User: The target is NusB, a bacterial transcription antitermination protein. Where does my 79-residue minibinder sit on it?

Target: MSTKKSVFTDDPRHIARRVALATLFSWGFLSQNLDECQQYAESVIEAKDYDIDLAKFLIKGVTENIDTLDGFVGYVAREYPVEQMAKVDLIATRIALFEVMIAKNSPLKVAVDEAVLLAKEFGGDGSGKFVNGVLGSIAKLLNLG

Starting binder: MSIEEIRKAFKELLDELKKKFGKKVKLFIFTFKFMVEKGEKGEISDEEQKKLIRGMVDELRKQGFIDDETAEKRKKLLE

Predicted structure:
Amino acid sequence: MSTKKSVFTDDPRHIARRVALATLFSWGFLSQNLDECQQYAESVIEAKDYDIDLAKFLIKGVTENIDTLDGFVGYVAREYPVEQMAKVDLIATRIALFEVMIAKNSPLKVAVDEAVLLAKEFGGDGSGKFVNGVLGSIAKLLNLG
Amino acid sequence: MSIEEIRKAFKELLDELKKKFGKKVKLFIFTFKFMVEKGEKGEISDEEQKKLIRGMVDELRKQGFIDDETAEKRKKLLE
Repeated sequence: MSTKKSVFTDDPRHIARRVALATLFSWGFLSQNLDECQQYAESVIEAKDYDIDLAKFLIKGVTENIDTLDGFVGYVAREYPVEQMAKVDLIATRIALFEVMIAKNSPLKVAVDEAVLLAKEFGGDGSGKFVNGVLGSIAKLLNLG
Repeated sequence: MSIEEIRKAFKELLDELKKKFGKKVKLFIFTFKFMVEKGEKGEISDEEQKKLIRGMVDELRKQGFIDDETAEKRKKLLE
């Protein structure tokens, strides 16, 4: 039984990534105002005392760079169109790639670990392994470390 | 089916999945509630709501929350 979940879920930066994922999930269906989507996302995950600036940064960064981010994913995903990926898996991957390759605000290992946590929390049974595999393949192909 | 009947059927599905999968379906439940609110305000059409529900059904299948048979049955209600 892991008490580490509680410690990770209380980290203001991890909460920001949870808010970012939930925001981007609803936005992907509804294409509504991002602030409104974020407000709903905060309610979904019961977010308190989190790094709101990081969340907004990630949300804006992913939405403004979707084509580039999906290009990296699609290249590794081979015969599999990005739009056929589970949205949680894709969004977690996008956040990690944005942080590592565009913003350069996170070491690769941290970004991957965070993405896997998001996928395990919000995705299906295989999501964590899938996200880890995709990011690992992208990192190897692009010699990121 | 009317949009109201479609919403009710999808809400019932989400309620069943919440019992089985708990927190993992919260994103779908909240996105659905958000969509319903926009539809009731007239901000999105009935046809757009059907499209969104169809997308959520597909997504539930992709994440393993429902099987292919259930997904196809639910999508037929949206025709």

Model: Its second and third helices cover a largely helical site: a hydrophobic patch around target F25, F29, L30 and Y40, bordered by exposed backbone near K87 and G123. All structures and outcomes here are computed predictions, not laboratory measurements.

User: Binder F34 touches target L30, E36, C37 and Y40, and L52 touches target F29 and L30. Could F34→R + L52→I tighten the hold?

Model: Yes, a tighter hold is predicted, making this the working design. R34 hydrogen-bonds to target Q32 and I52 keeps F29, though binder K38 loses its salt bridge to E36. Either substitution could be responsible.

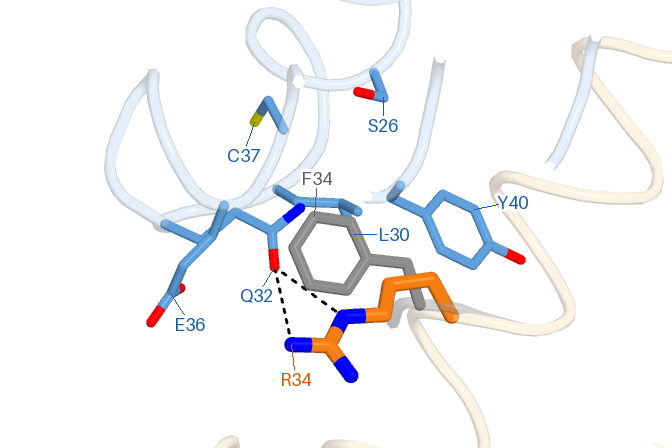
F34→R, old side chain gray and new orange, with target L30, Q32, E36 and Y40 in blue. Throughout, dashed lines are the polar contacts of just the one model drawn; the discussion ignores those that don't recur across predictions.

User: Binder K38 grazes target S31 and Q32, while Q63 rests against target A86 and V88. Does K38→E + Q63→M affect binding?

Model: It doesn't appear to in the prediction. E38 hydrogen-bonds to target S31 and Q32, and M63 meets V88 and G123, without evident benefit. Ties and losses leave the working design unchanged.

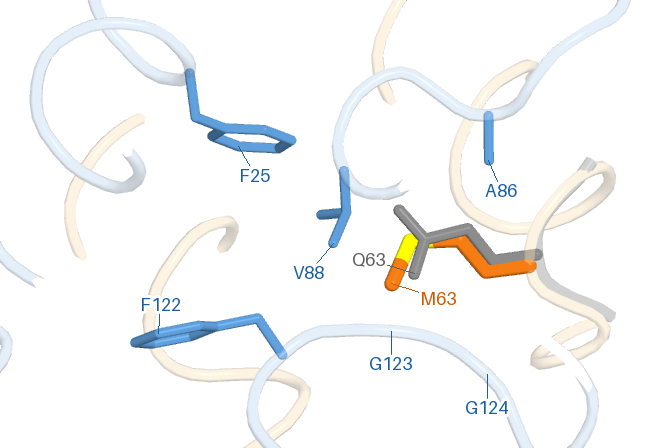
Q63→M beside target A86, V88 and G123.

User: Binder T31 contacts target F29 and L30; R34 contacts target L30, Q32 and Y40. Does T31→L + R34→F bind more tightly or more loosely?

Model: Neither, by prediction. L31 adds target F25 and S26, while F34 gives up the Q32 hydrogen bond, so gains and losses may cancel.

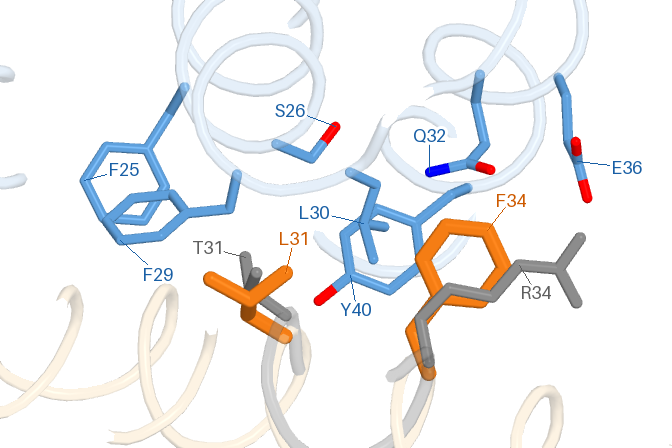
T31→L + R34→F among target F25, F29, L30 and Y40.

User: Binder E59 touches target F29 and hydrogen-bonds to the K87 backbone; F65 touches target G124. What is the effect of E59→L + F65→M?

Model: Strongly negative for predicted binding. L59 gains hydrophobic contact but loses that hydrogen bond, and M65 only skims target G123. Covering the backbone without a polar partner is probably costly.

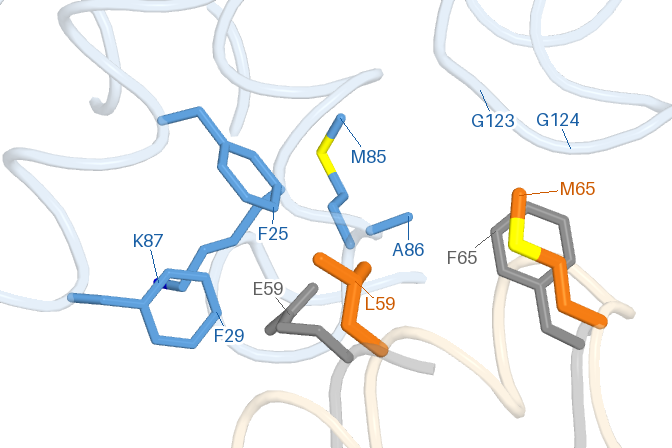
E59→L + F65→M near target F29, K87 and G124.

User: Binder F30 lies against target Y40 and V44, and Q63 against target A86 and V88. Does F30→L + Q63→N push affinity up or down?

Model: Neither direction, as modelled. L30 keeps both partners and adds target S26, while N63 hydrogen-bonds to the G124 backbone. The ring at 30 seems dispensable.

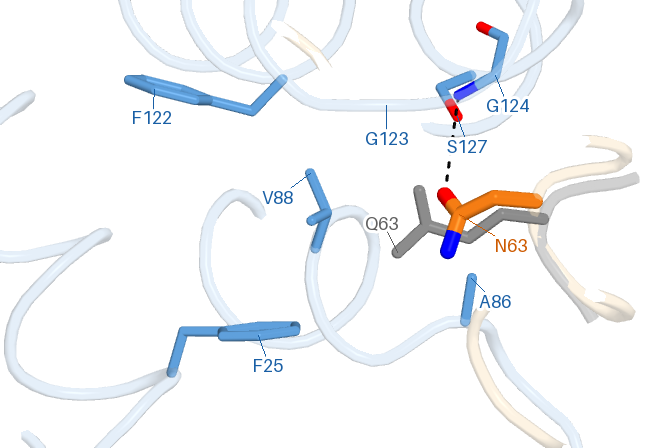
Q63→N with target A86, V88 and G124.

User: Binder K26 hydrogen-bonds to the backbone of target V44, and G55 scarcely reaches target F29. Could K26→Q + G55→A tighten the hold?

Model: No, the predicted hold stays similar. Q26 touches V44 without the bond. A55 gains target F29 as binder I52 loses it, perhaps an even trade.

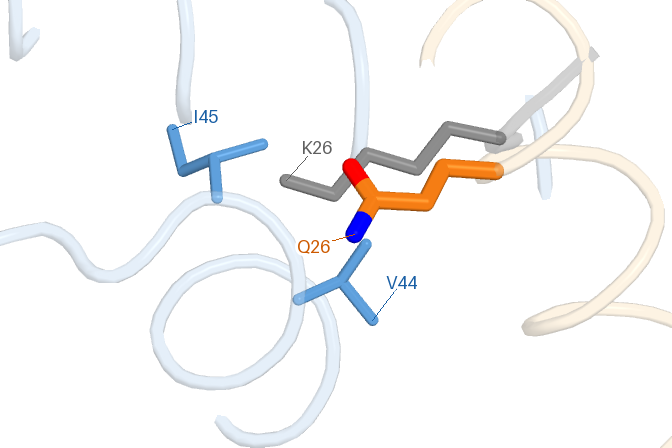
K26→Q beside target V44 and I45.

User: Binder M35 brushes target L30, and E59 bonds to the target's K87 backbone. Does M35→Y + E59→F affect binding?

Model: It seems to: predicted binding weakens greatly. Y35 settles against L30, but F59 meets target F25, K87 and V88 with no hydrogen bond. Binder T31 and I52 also lose target F29, suggesting that the added bulk disturbs the fit.

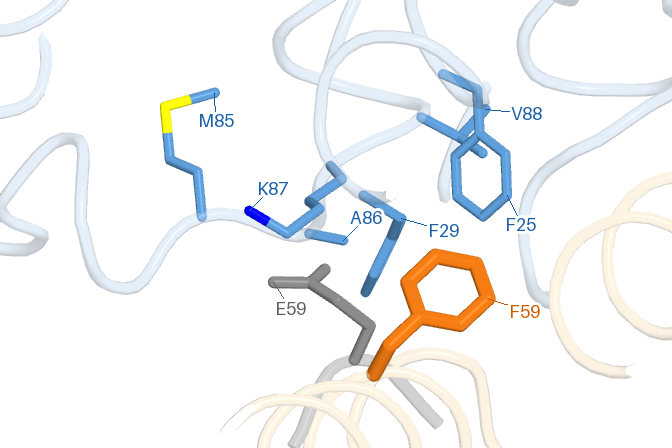
E59→F among target F25, F29, K87 and V88.

User: Binder E59 has that backbone bond, and Q63 touches target A86 and V88. Is E59→S + Q63→N tighter or looser than the working design?

Model: It is expected to bind about as well. S59 keeps the K87 bond without touching target F29, and N63 hydrogen-bonds to target D89 and S127. The bond at 59 may matter more than charge or length.

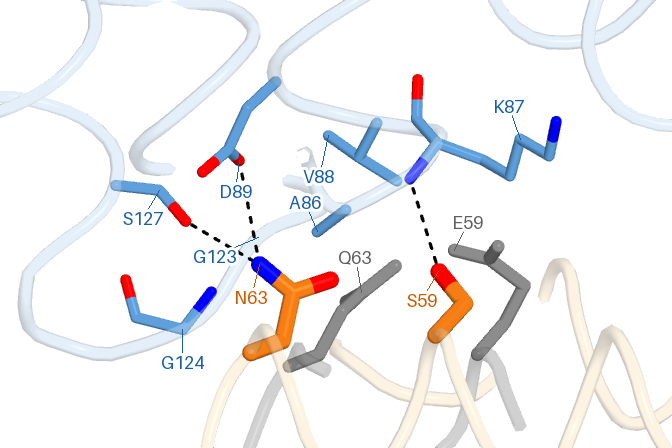
E59→S + Q63→N near target K87, D89 and S127.

User: Binder K24 hydrogen-bonds to the backbones of target K120 and G123; L27 nestles among target A22, F25 and F122. What does K24→S + L27→F do?

Model: Negative, for predicted binding. S24 keeps only the G123 bond, and F27 additionally reaches target L21. The lost bond or crowding by the ring could explain it.

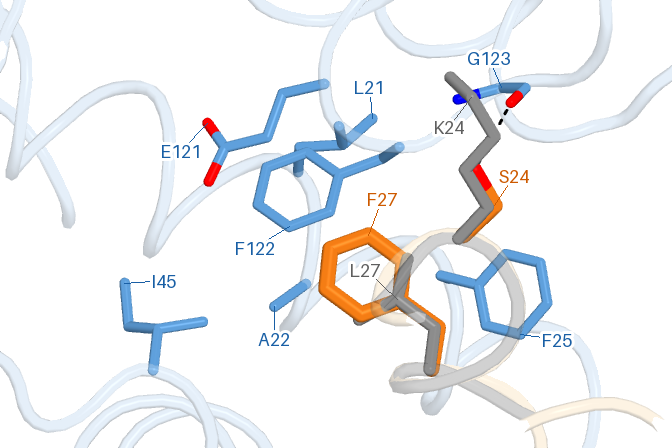
K24→S + L27→F with target L21, F25, F122 and G123.

User: Binder K26 bonds to the target backbone at V44, and K62 does so at E83 while touching A86. Does K26→V + K62→V move affinity up or down?

Model: Neither way, in the prediction. Both bonds disappear, with V26 touching target V44 and F122, and V62 keeping A86. Those bonds look expendable, although a new salt bridge from binder R34 to target E36 may compensate.

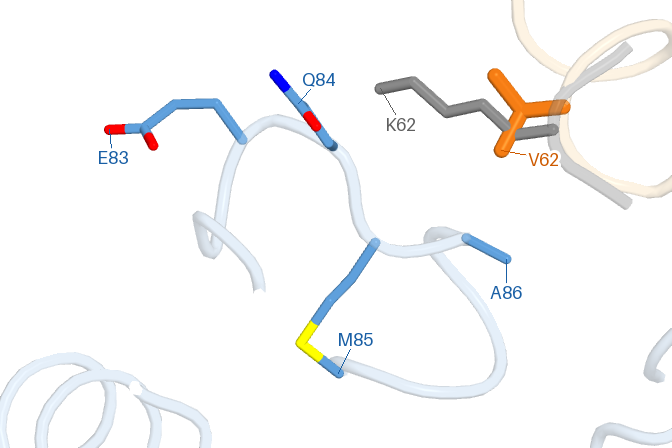
K62→V beside target E83, Q84 and A86.

User: Binder F30 touches target Y40 and V44, and R34 hydrogen-bonds to target Q32. Could F30→L + R34→L give a firmer hold?

Model: No, the computed hold is similar. L30 adds target A22, S26 and A41, while L34 lies against L30, C37 and Y40 of the target. Extra hydrophobic contact here seems to bring no net gain.

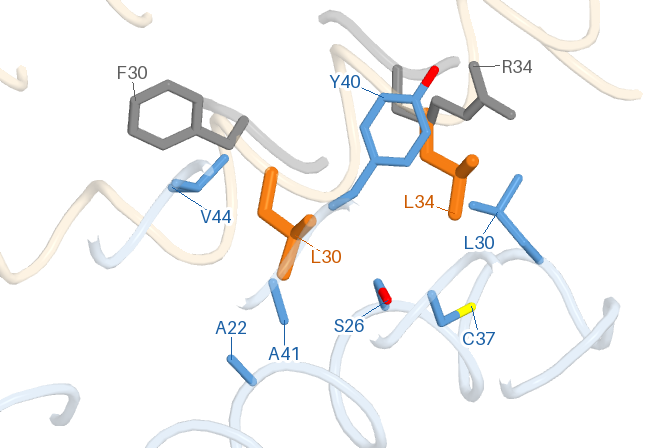
F30→L + R34→L among target S26, C37, Y40 and V44.

User: Binder E59 bonds to target K87, next to Q63's contacts with target A86 and V88. Does E59→Y + Q63→Y change binding?

Model: Yes, modelled binding weakens sharply. Y63 gains a hydrogen bond to the target's V88 backbone, but Y59 loses the one to K87. Tyrosine's hydroxyl probably sits too far out to replace it.

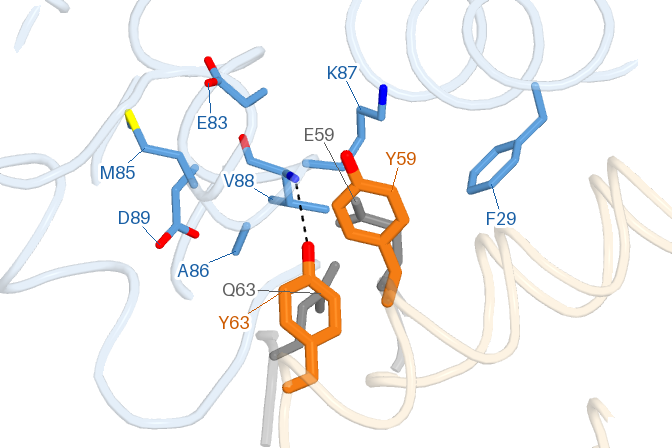
E59→Y + Q63→Y near target F29, A86, K87 and V88.

User: Binder K24 bonds to target K120 and G123, and I52 touches target F29. Does K24→F + I52→L bind more tightly or more loosely?

Model: Far more loosely, the prediction says. F24 merely grazes target K120 through G123, whereas L52 retains F29. The missing backbone bonds are the likelier cause, though this round doesn't isolate them.

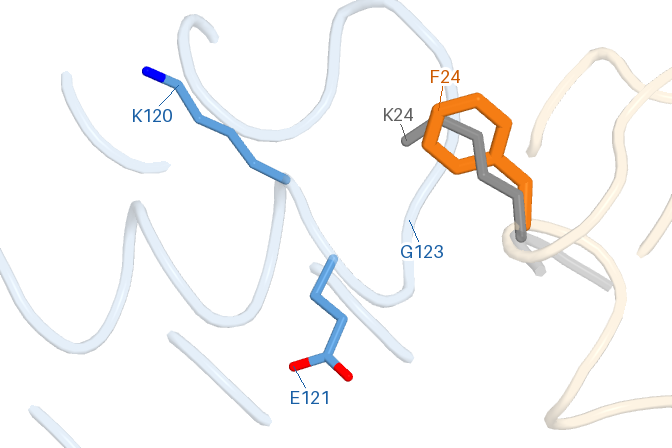
K24→F beside target K120, E121 and G123.

User: Binder L27 sits among target A22, F25 and F122, and M56 leans on target F29. What is the effect of L27→Q + M56→R?

Model: Strongly negative for computed binding. Q27 keeps the same neighbours and R56 adds target F25, so the contacts alone don't explain it. Burying polar groups against hydrophobic side chains may be the cost.

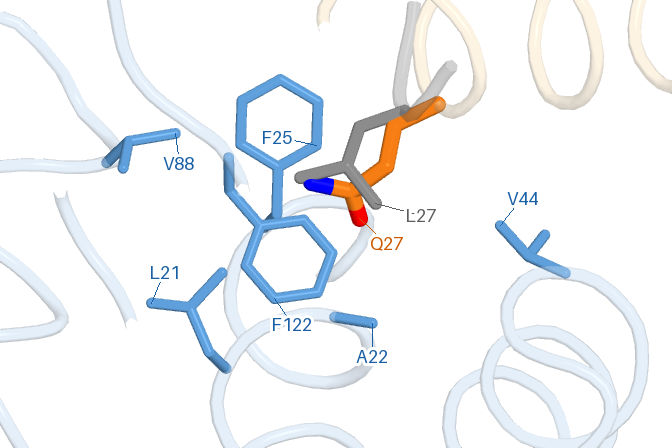
L27→Q among target A22, F25 and F122.

User: Binder F30 touches target Y40 and V44, with its backbone hydrogen-bonded to Y40; I52 touches target F29. Does F30→I + I52→R send affinity up or down?

Model: Down, as predicted. I30 keeps both neighbours without the bond, and R52 hardly reaches target F29 or L30. Leucine at 30 also lacks that bond and is tolerated, so I suspect the charge at 52 or isoleucine's branching.

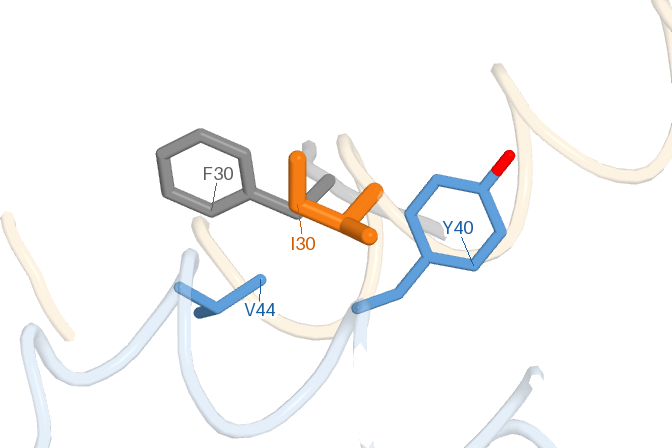
F30→I against target Y40 and V44.

User: Binder F30 has those same contacts, and K33 only skims target Y40. Could F30→H + K33→R strengthen the hold?

Model: No, the modelled hold stays similar. H30 reproduces phenylalanine's contacts and R33 remains peripheral, which probably explains why little changes.

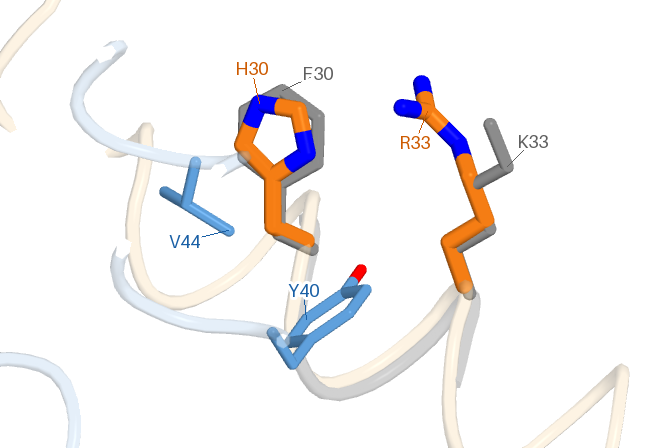
F30→H + K33→R beside target Y40 and V44.

User: Binder K24 bonds to target K120 and G123, and L27 contacts target A22, F25 and F122. Does K24→L + L27→I affect binding?

Model: It seems to: predicted binding falls steeply. I27 keeps its neighbours, but L24 makes only glancing contact. Leucine's side chain cannot donate hydrogen bonds, a plausible cause, though I27 may contribute.

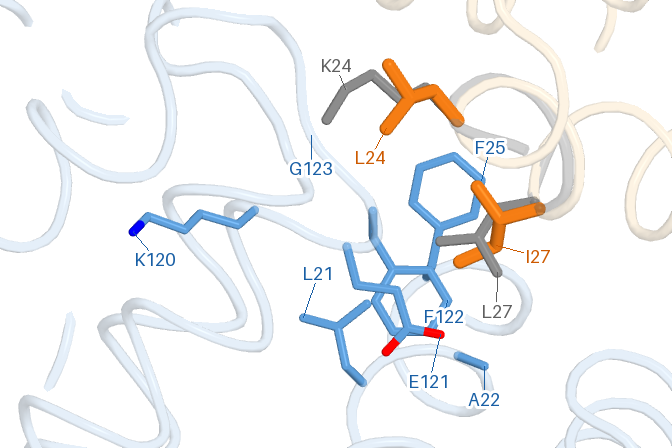
K24→L + L27→I with target F25, K120, F122 and G123.

User: Binder F28 touches target F25, and F65, in a loop, touches target G124. Is F28→M + F65→L tighter or looser?

Model: Neither; expected binding is about equal. M28 shifts to target F29 and L65 has no lasting contact, suggesting that neither ring is essential.

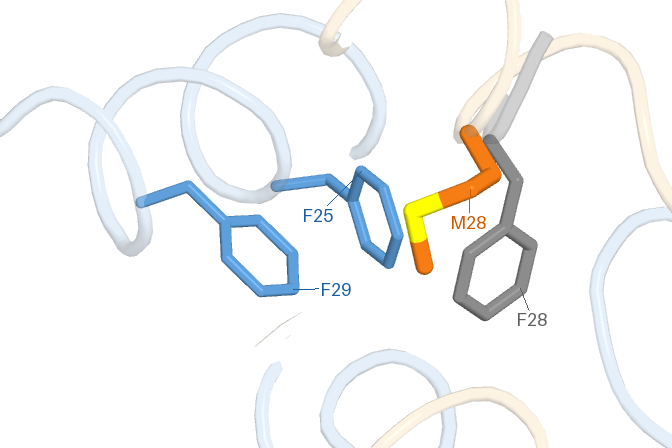
F28→M near target F25 and F29.

User: Binder K24 bonds to the target backbone at K120 and G123, and E59 at K87. What is the effect of K24→H + E59→D?

Model: Positive for predicted binding, so this becomes the working design. H24 bonds to the target backbone at E121 and G123. D59 keeps the K87 bond and trades target F29 for A86, while binder Q63 gains a bond to the G124 backbone. Shorter polar side chains may make these bonds with less flexibility to lose, but neither substitution can be credited alone.

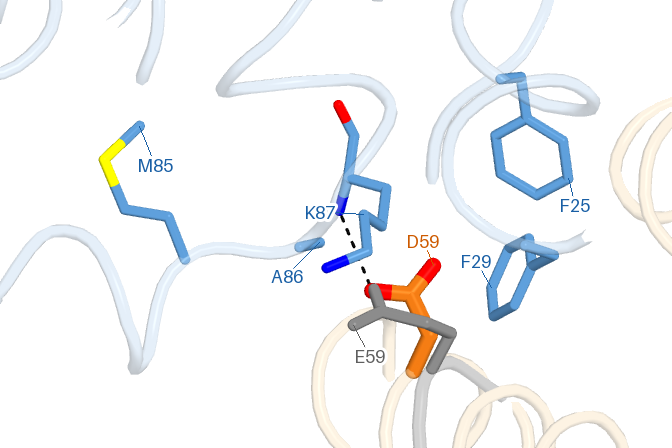
E59→D beside target F29, A86 and K87.

User: Which design is best overall, and what does this target want?

Model: The best predicted binder carries K24→H + F34→R + L52→I + E59→D: MSIEEIRKAFKELLDELKKKFGKHVKLFIFTFKRMVEKGEKGEISDEEQKKIIRGMVDDLRKQGFIDDETAEKRKKLLE

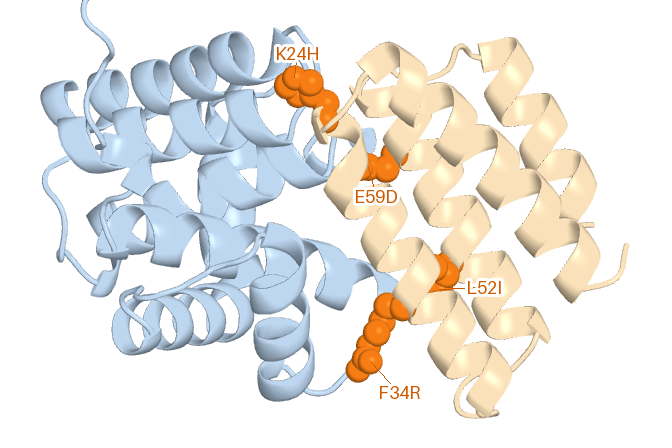
The final complex, target pale blue and binder pale orange, with side chains changed from the start as orange spheres.

Since substitutions come in pairs, the lessons for single positions are inferences. The predictions favor a hydrophobic centre, with binder L27 against target A22, F25 and F122, and binder I52 and M56 against target F29. Beside it they favor polar side chains that reach target backbone: a donor such as histidine or lysine at 24, and aspartate, glutamate or serine at 59. Binder positions 26, 30, 34 and 63 look more permissive. The predictions argue against leucine or phenylalanine at 24 or 59, tyrosine at 59, and glutamine or arginine in the hydrophobic centre.